A binder for this site on bacterial 6-carboxy-5,6,7,8-tetrahydropterin synthase faces a mixed surface. Nonpolar proline, isoleucine, valine and tryptophan side chains sit on helices among lysines, aspartates and asparagines. The chemical problem is to cover the greasy parts without leaving their polar neighbours short of water or hydrogen-bond partners.

The target sequence: MIVYKKFTIESARSLPNLPDNHPCKRVHGHSFKIIISLEGSINEKTGFVIDFSDIEKAFNPIKNILDHVYLNDIEGLENPSSENLCIWIWDKLKVKLPELFKIEIKETSSTGCIYKGELR

The starting design, a helical minibinder of 88 residues: NNREMKRKIKRAFKAMTYDEALKYYQELAERGELTEETAGYAYGLLSLYLIWLLQNGKITPAQFKRRDATLNRVHEKVMAEVRRRAGQ

Here is the predicted structure of the unmutated complex.
């Protein structure tokens, strides 16, 4: 069984390794929708795979680092593409949520990145 | 402002052990120097510090679980105080 919770952050970033004339090389604001998915068995006593509030509790300190900041100032996010942001979040969140299955980050309504903890 | 306070907190924590940083967080709250945003930021940095200690073998999983629970209790108290002052 897979369960999920969605979060939104508002952050600034630049993508420093793009050509000088690329708009995303300059600092820009961005709204990111972050979907945290867990996989597990239903607990027979509670009826939950996990309490959704526990997903929120695990992610909240990470969200507080990412939200309303310039992402490039965060150690490990000096090149904060959605792909690198997925990996960074996974590495922190997996420690707290062993059942973590997938991180999805939507940059727009039509574009995003999905990471399932693949070897890099 | 919140941006300046975040920079101050990050700089201070870099010079501290985890226990010193947790104490400093509580002191900032007691002095009324935190907003919801800056308290949340400090809490986030402390949480990442514990994760780093665990991932680098500086603490055991049992020590991590205990310290994480303590951090969450401290953060709840800090947020209650921050919100109380904001409601004055």
């Amino acid at each position: 069984m897979i369960v999920y919770k969605k979060f939104t952050i508002e952050s600034a970033r630049s993508l420093p390794n793009l050509p000088d004339n690329h708009p995303c090389k300059r600092v820009h604001g961005h709204s990111f929708k972050i979907i945290i998915s867990l996989e597990g068995s239903i607990n027979e006593k509670t009826g939950f795979v996990i309490d959704f509030s526990d997903i929120e509790k695990a992610f909240n300190p990470i969200k507080n680092i990412l939200d309303h900041v310039y992402l490039n100032d965060i150690e490990g996010l000096e090149n904060p593409s959605s792909e690198n942001l997925c990996i960074w979040i996974w590495d922190k969140l997996k420690v707290k949520l062993p059942e973590l299955f997938k991180i999805e980050i939507k940059e727009t309504s039509s574009t995003g990145c999905i990471y399932k903890g693949e070897l890099r | 402002n919140n941006r300046e306070m975040k920079r101050k907190i990050k700089r201070a924590f870099k010079a501290m052990t985890y226990d010193e940083a947790l104490k400093y967080y509580q002191e900032l709250a007691e002095r009324g120097e935190l907003t919801e945003e800056t308290a949340g930021y400090a809490y986030g940095l402390l949480s990442l510090y514990l994760i780093w200690l665990l991932q680098n073998g500086k603490i055991t999983p049992a020590q991590f679980k205990r310290r994480d629970a303590t951090l969450n209790r401290v953060h709840e108290k800090v947020m209650a105080e921050v919100r109380r002052r904001a409601g004055q």

Every structure and binding effect described here was computed, not measured. Each variant was built on and compared with the current lead, the best design up to that point.

## Variant 1: Leu48→Gln

Leu48, on the binder's third helix, rested against the target's Ile65, Trp88 and Lys92. The Leu48→Gln variant was predicted to bind far more weakly than the starting design and was dropped. No reliable bound arrangement emerged. A polar amide was probably a poor match for this largely nonpolar patch.

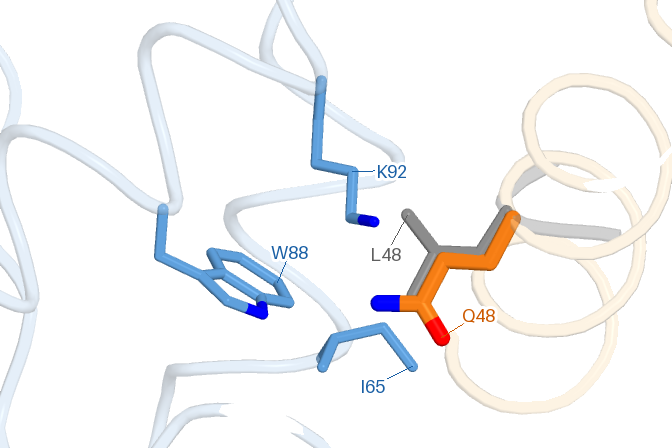
Leu48→Gln, with the old side chain in gray, the new one in orange, and target Ile65, Trp88 and Lys92 in blue. These views use one predicted model apiece and draw its polar contacts as dashes; the discussion ignores those that don't recur across predictions.

## Variant 2: Leu45→Phe and Gln55→Tyr

On the same helix, Leu45 touched target Ile65, while Gln55 met target Val95 and hydrogen-bonded to the backbone of Asp91. Together, Leu45→Phe and Gln55→Tyr were predicted to harm binding, and the lead stood. Tyr55 kept both contacts and also leaned on Asp91, but Phe45 only grazed Ile65. Looser packing there may have mattered, although neither substitution was tested alone.

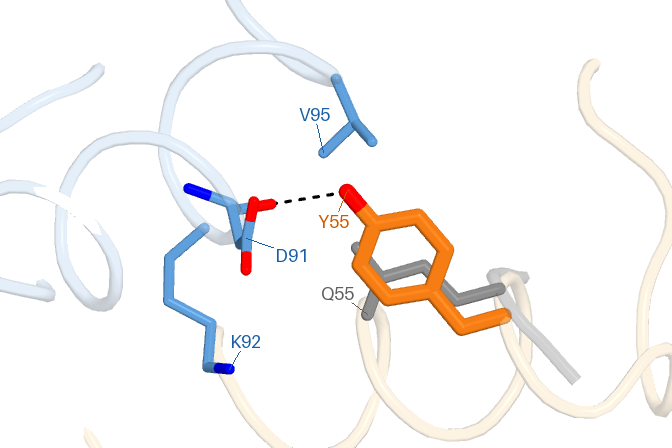
Gln55→Tyr beside target Asp91, Lys92 and Val95.

## Variant 3: His75→Phe

His75, on the binder's fourth helix, had no lasting contact with the target. Against the current lead, His75→Phe ranked about equally for predicted binding and was not kept. The new ring just brushed target Asn60, apparently too lightly to matter.

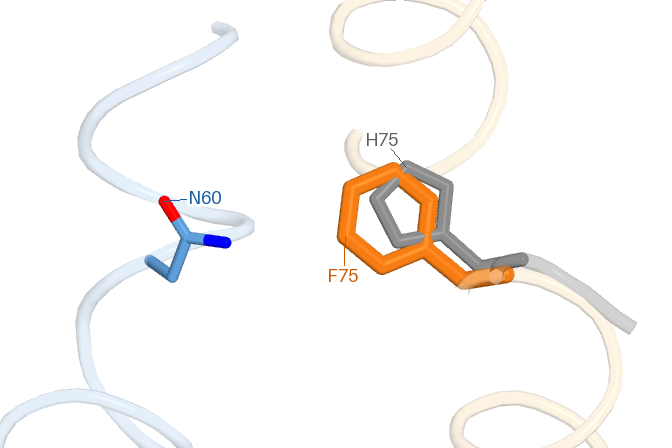
His75→Phe near target Asn60.

## Variant 4: Ser47→Asp

Ser47, on the binder's third helix, lay against target Pro61 and hydrogen-bonded to target Lys96. Carrying Ser47→Asp, the binder was expected to attach more firmly, and it became the current lead. Asp47 kept the Pro61 contact and formed a salt bridge with Lys96, which lost its bridge to binder Asp68. Position 47 was probably the better place from which to offer that lysine a negative charge.

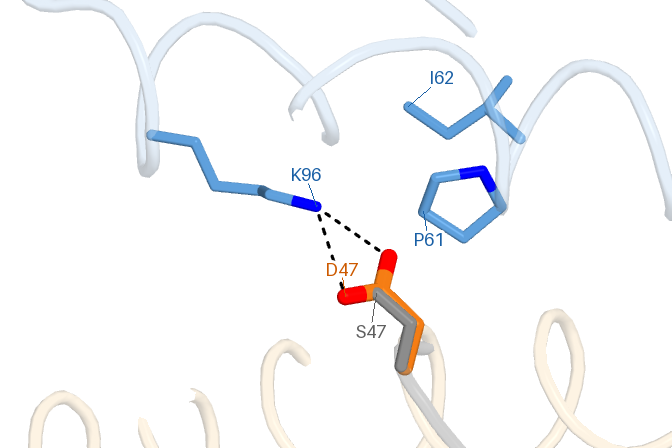
Ser47→Asp with target Pro61, Ile62 and Lys96.

## Variant 5: Ala62→Glu

The binder's Ala62, on helix four, made no stable target contact. With Ala62→Glu, predicted binding held steady, and the lead was unchanged. The glutamate found no partner either, suggesting that added negative charge needs a positive group within reach to help.

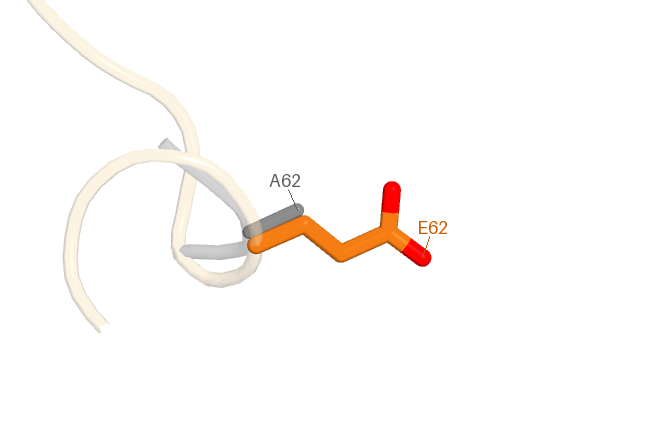
Ala62→Glu, with no target residue close enough to draw.

## Variant 6: Tyr43→Phe

Tyr43, on the binder's third helix, covered target Pro61. After Tyr43→Phe, the modelled binder held on about as tightly as the current lead, so tyrosine stayed. Phenylalanine covered the proline too, which implied that the ring mattered more than its hydroxyl.

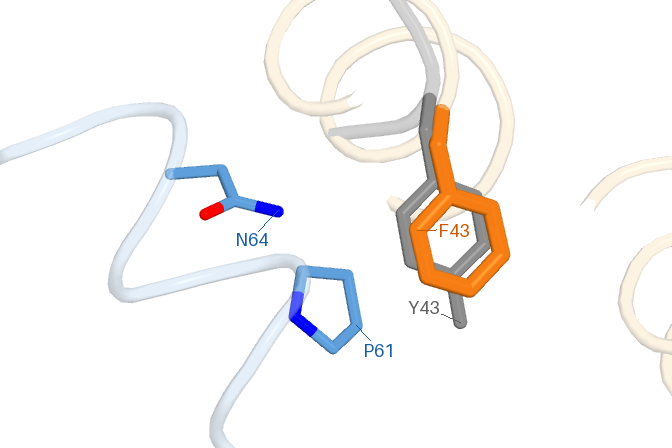
Tyr43→Phe beside target Pro61 and Asn64.

## Variant 7: Gly44→Ser

The binder's next residue, Gly44, lightly touched target Pro61 and Ile65. The Gly44→Ser variant was predicted to bind far more weakly and was discarded. Serine pressed on both residues and hydrogen-bonded to target Asn64, but binder Gly40 lost its bond to Asn64, and Tyr43 came off Pro61. Even this small side chain seemed to wedge the helices apart.

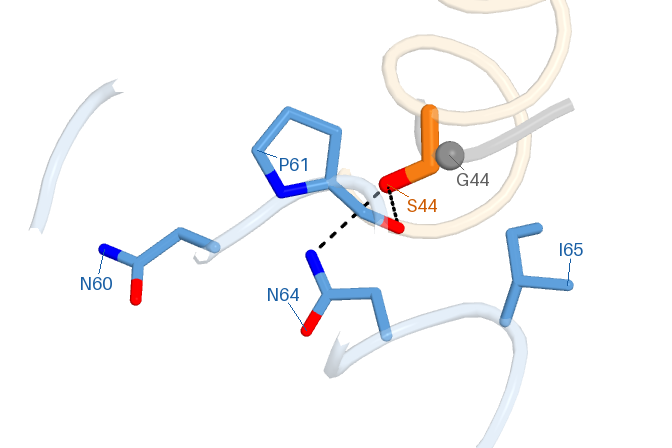
Gly44→Ser among target Asn60, Pro61, Asn64 and Ile65.

## Variant 8: Gly40→Ile

One helical turn earlier, binder Gly40 hydrogen-bonded through its backbone to target Asn64. Gly40→Ile was predicted to be highly detrimental to binding, so glycine remained. Isoleucine lay against Asn64, and the hydrogen bond disappeared. Its branched bulk probably prevented the close approach that glycine allowed.

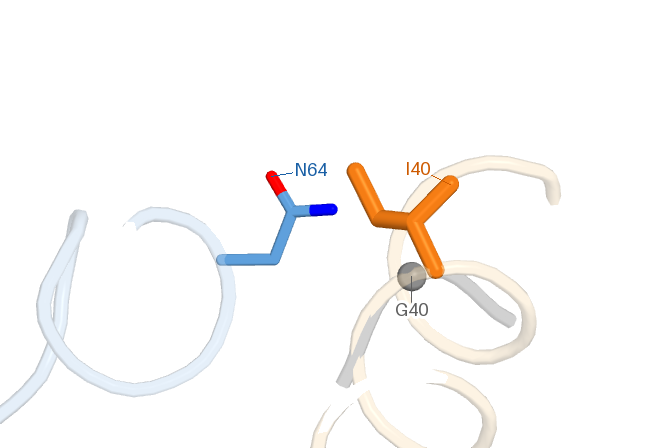
Gly40→Ile next to target Asn64.

## Variant 9: Leu48→Ile

Binder Leu48 nestled among target Ile65, Trp88 and Lys92. Compared with the current lead, Leu48→Ile ranked lower for predicted binding and was set aside. Isoleucine reached the same residues, so the contacts did not explain the drop. Branching nearer the backbone may have made the fit less snug.

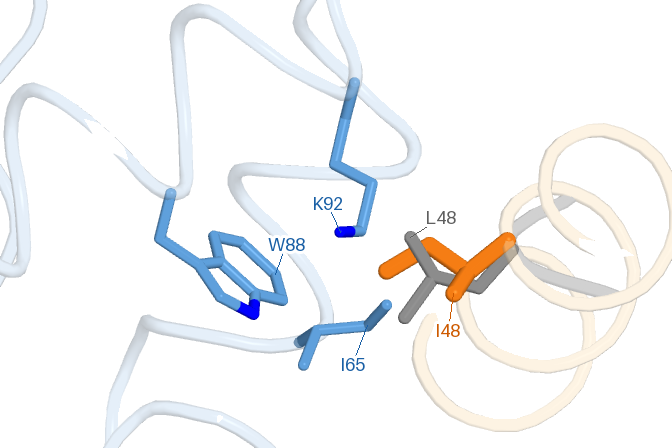
Leu48→Ile with target Ile65, Trp88 and Lys92.

## Variant 10: Glu37→Gly

Glu37, early in the binder's third helix, skimmed target His68. Carrying Glu37→Gly, the binder was expected to attach with similar firmness, and the lead stayed. The glancing contact vanished, so it had probably contributed little.

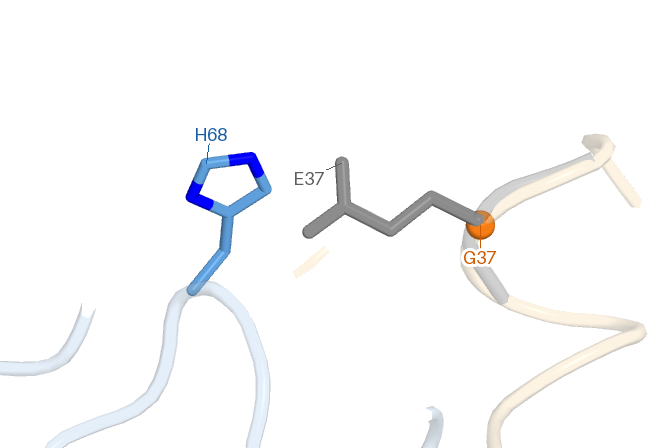
Glu37→Gly near target His68.

## Variant 11: Tyr41→Met

Tyr41, also on that helix, leaned on target Ile65. With Tyr41→Met, computed binding was about unchanged, and the substitution was not adopted. Methionine scarcely reached Ile65, and binder Gly40 lost its hydrogen bond to target Asn64. Neither contact appeared essential, which pointed to bulk as the likelier problem with Gly40→Ile.

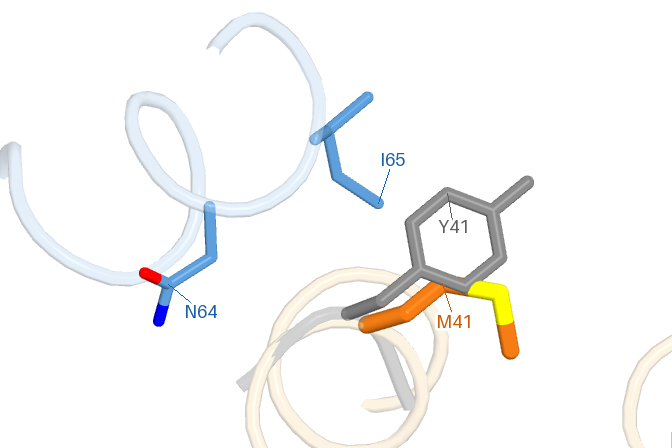
Tyr41→Met beside target Asn64 and Ile65.

## Variant 12: Glu37→Thr and Asp47→Tyr

Binder Glu37 grazed target His68, while Asp47 touched target Pro61 and paired with Lys96. After Glu37→Thr and Asp47→Tyr, the binder was predicted to hold on far more loosely, and both were dropped. Thr37 had no steady partner. Tyr47 contacted target Pro61, Ile62 and Lys96 and hydrogen-bonded to the backbone of Lys92, but the salt bridge and binder Gly40's hydrogen bond were gone. Trading a compact charge for a bulky ring was a plausible cause, though it was not isolated.

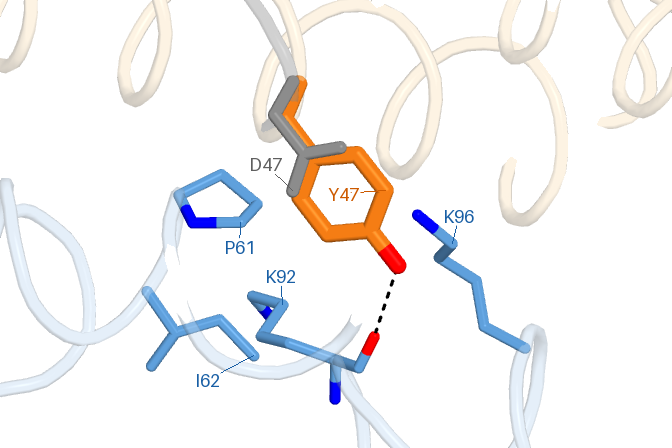
Asp47→Tyr among target Pro61, Ile62, Lys92 and Lys96.

## Variant 13: Lys6→Tyr and Tyr43→Ala

Lys6, on the binder's first helix, brushed target Asp67, His68 and Val69, while Tyr43 covered target Pro61. The variant with Lys6→Tyr and Tyr43→Ala was predicted to bind much more weakly and went no further. Tyr6 settled against Val69, but Ala43 fell short of the target, and binder Gly40 lost its hydrogen bond. Uncovering Pro61 may have been costly, although either substitution could have contributed.

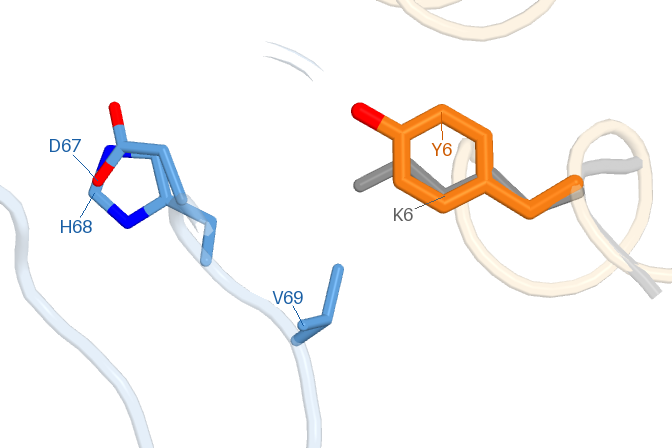
Lys6→Tyr near target Asp67, His68 and Val69.

## Variant 14: Gly44→Trp

Binder Gly44 faced target Pro61 and Ile65, making only faint contact. Gly44→Trp was predicted to damage binding severely and was rejected. The binder could not be placed with confidence, as might be expected if a gap too narrow for serine had to take an indole ring.

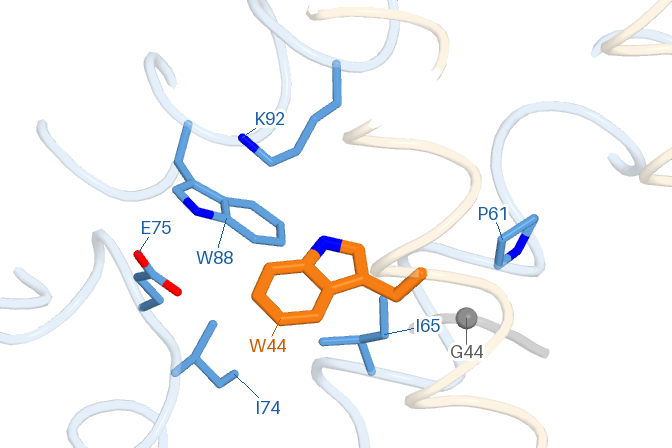
Gly44→Trp with target residues including Pro61, Ile65, Trp88 and Lys92.

## Variant 15: Tyr41→Phe and Leu48→Met

Binder Tyr41 and Leu48 both touched target Ile65, and Leu48 also met Trp88 and Lys92. Against the current lead, Tyr41→Phe with Leu48→Met ranked lower for predicted binding, so neither was kept. Phe41 stayed on Ile65, whereas Met48 retained only Trp88 and Lys92. Flexible methionine may have filled the patch less well, but the two effects were not separated.

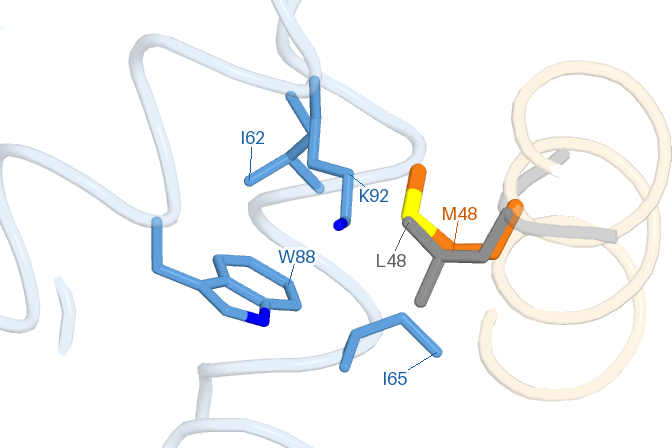
Leu48→Met with target Ile62, Ile65, Trp88 and Lys92.

## Variant 16: Gly44→Leu

In the current lead, Gly44 still just reached target Pro61 and Ile65. Carrying Gly44→Leu, the binder was expected to attach far less firmly, so glycine stayed. No dependable complex emerged. With polar, aromatic and aliphatic replacements all faring badly, lack of room was the likeliest explanation.

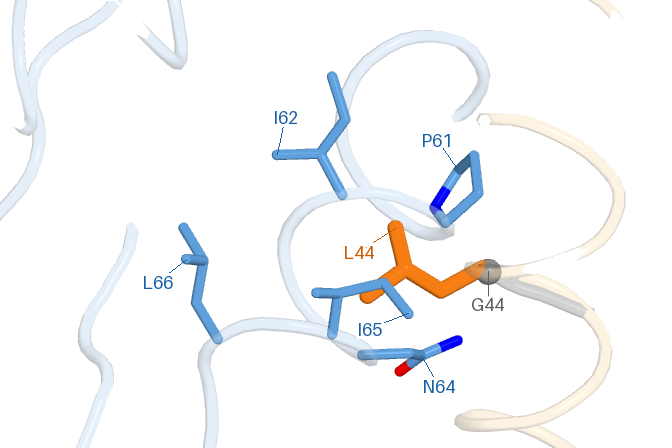
Gly44→Leu laid onto the earlier design's pose, with target Pro61, Ile62, Asn64, Ile65 and Leu66.

## Variant 17: Tyr43→Trp

The ring of binder Tyr43 rested on target Pro61. After Tyr43→Trp, the binder was predicted to hold on more tightly, and it became the current lead. Tryptophan kept the proline contact and extended to target Asn60. Aromatic faces pack well against proline, and the broader indole probably covered more of this target helix.

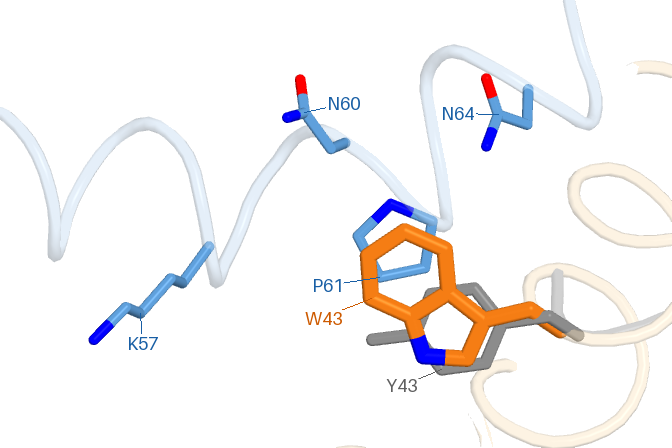
Tyr43→Trp beside target Lys57, Asn60, Pro61 and Asn64.

## Variant 18: Lys23→Glu and Asp47→Asn

Lys23, on the binder's second helix, had no regular target contact, while Asp47 lay against target Pro61 and Lys96 and formed a salt bridge with the latter. The variant with Lys23→Glu and Asp47→Asn was predicted to bind more weakly and was dropped. Asn47 kept Pro61 but offered Lys96 only a hydrogen bond. Binder Leu54 and Phe64 also lost contact with target Val95 and Lys96, respectively. The missing charge pair was a likely cause, though Glu23 could not be excluded.

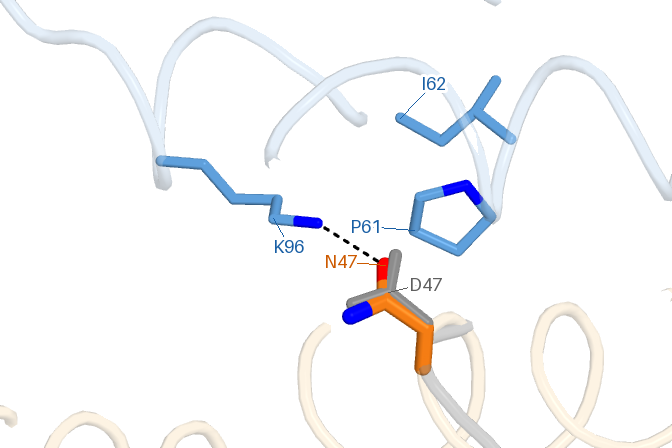
Asp47→Asn with target Pro61, Ile62 and Lys96.

## Variant 19: Ile9→Leu and Ala15→Lys

Neither Ile9 nor Ala15, on the binder's first helix, consistently touched the target. With Ile9→Leu and Ala15→Lys, predicted binding improved, and the variant became the current lead. Neither new residue made steady contact, so the interface did not explain the gain. One or both may have subtly affected the binder's own fold.

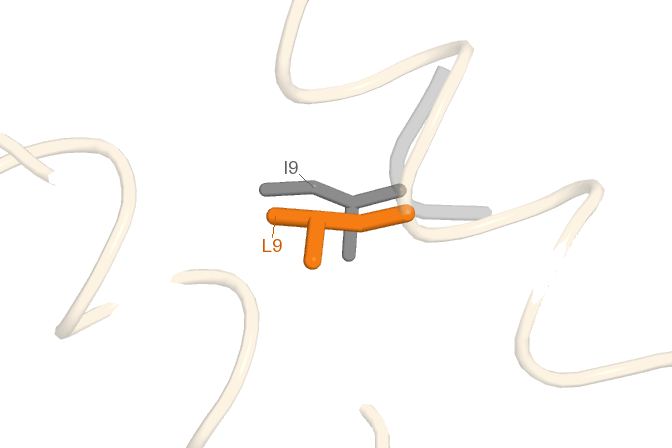
Ile9→Leu, with no target residue near enough to show.

## What this target wants

The best design carried Ile9→Leu, Ala15→Lys, Tyr43→Trp and Ser47→Asp. It ranked far above the starting design for predicted binding, with a confidently modelled interface.

Its sequence: NNREMKRKLKRAFKKMTYDEALKYYQELAERGELTEETAGYAWGLLDLYLIWLLQNGKITPAQFKRRDATLNRVHEKVMAEVRRRAGQ

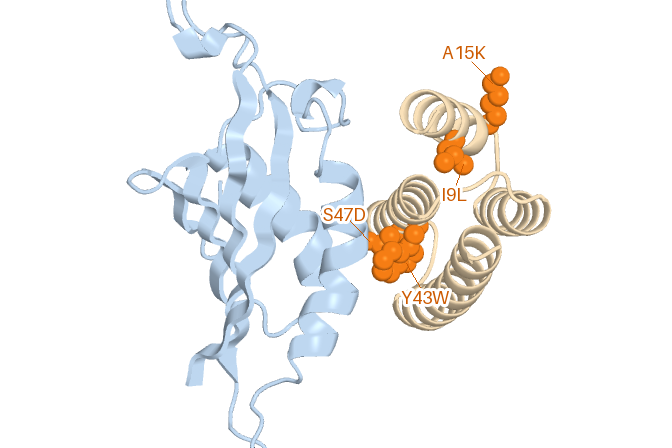
The final complex, with the target in pale blue, the binder in pale orange and the side chains that differ from the start as orange spheres.

The binder's third helix carried most of the interface, and the predictions favored a specific pattern along it. Positions 40 and 44 did best as glycine, apparently to let the helix lie close. Position 43 suited a broad aromatic ring over target Asn60 and Pro61. Position 47 suited an aspartate paired with target Lys96, and position 48 a leucine among target Ile65, Trp88 and Lys92.

Around that core, binder Tyr41 and Leu45 covered target Ile65, binder Ile51 and Leu54 met target Val95, and binder Phe64 lay against target Lys96. The binder's Lys10 and Gln55 added hydrogen bonds to the target backbone at Asp73 and Asp91.

The predictions argued against adding bulk at either glycine, making position 48 polar or reshaping it, and probably against removing the ring at 43 or the charge at 47. They favored a close fit with one well-placed charge pair over extra contacts gained by crowding the interface.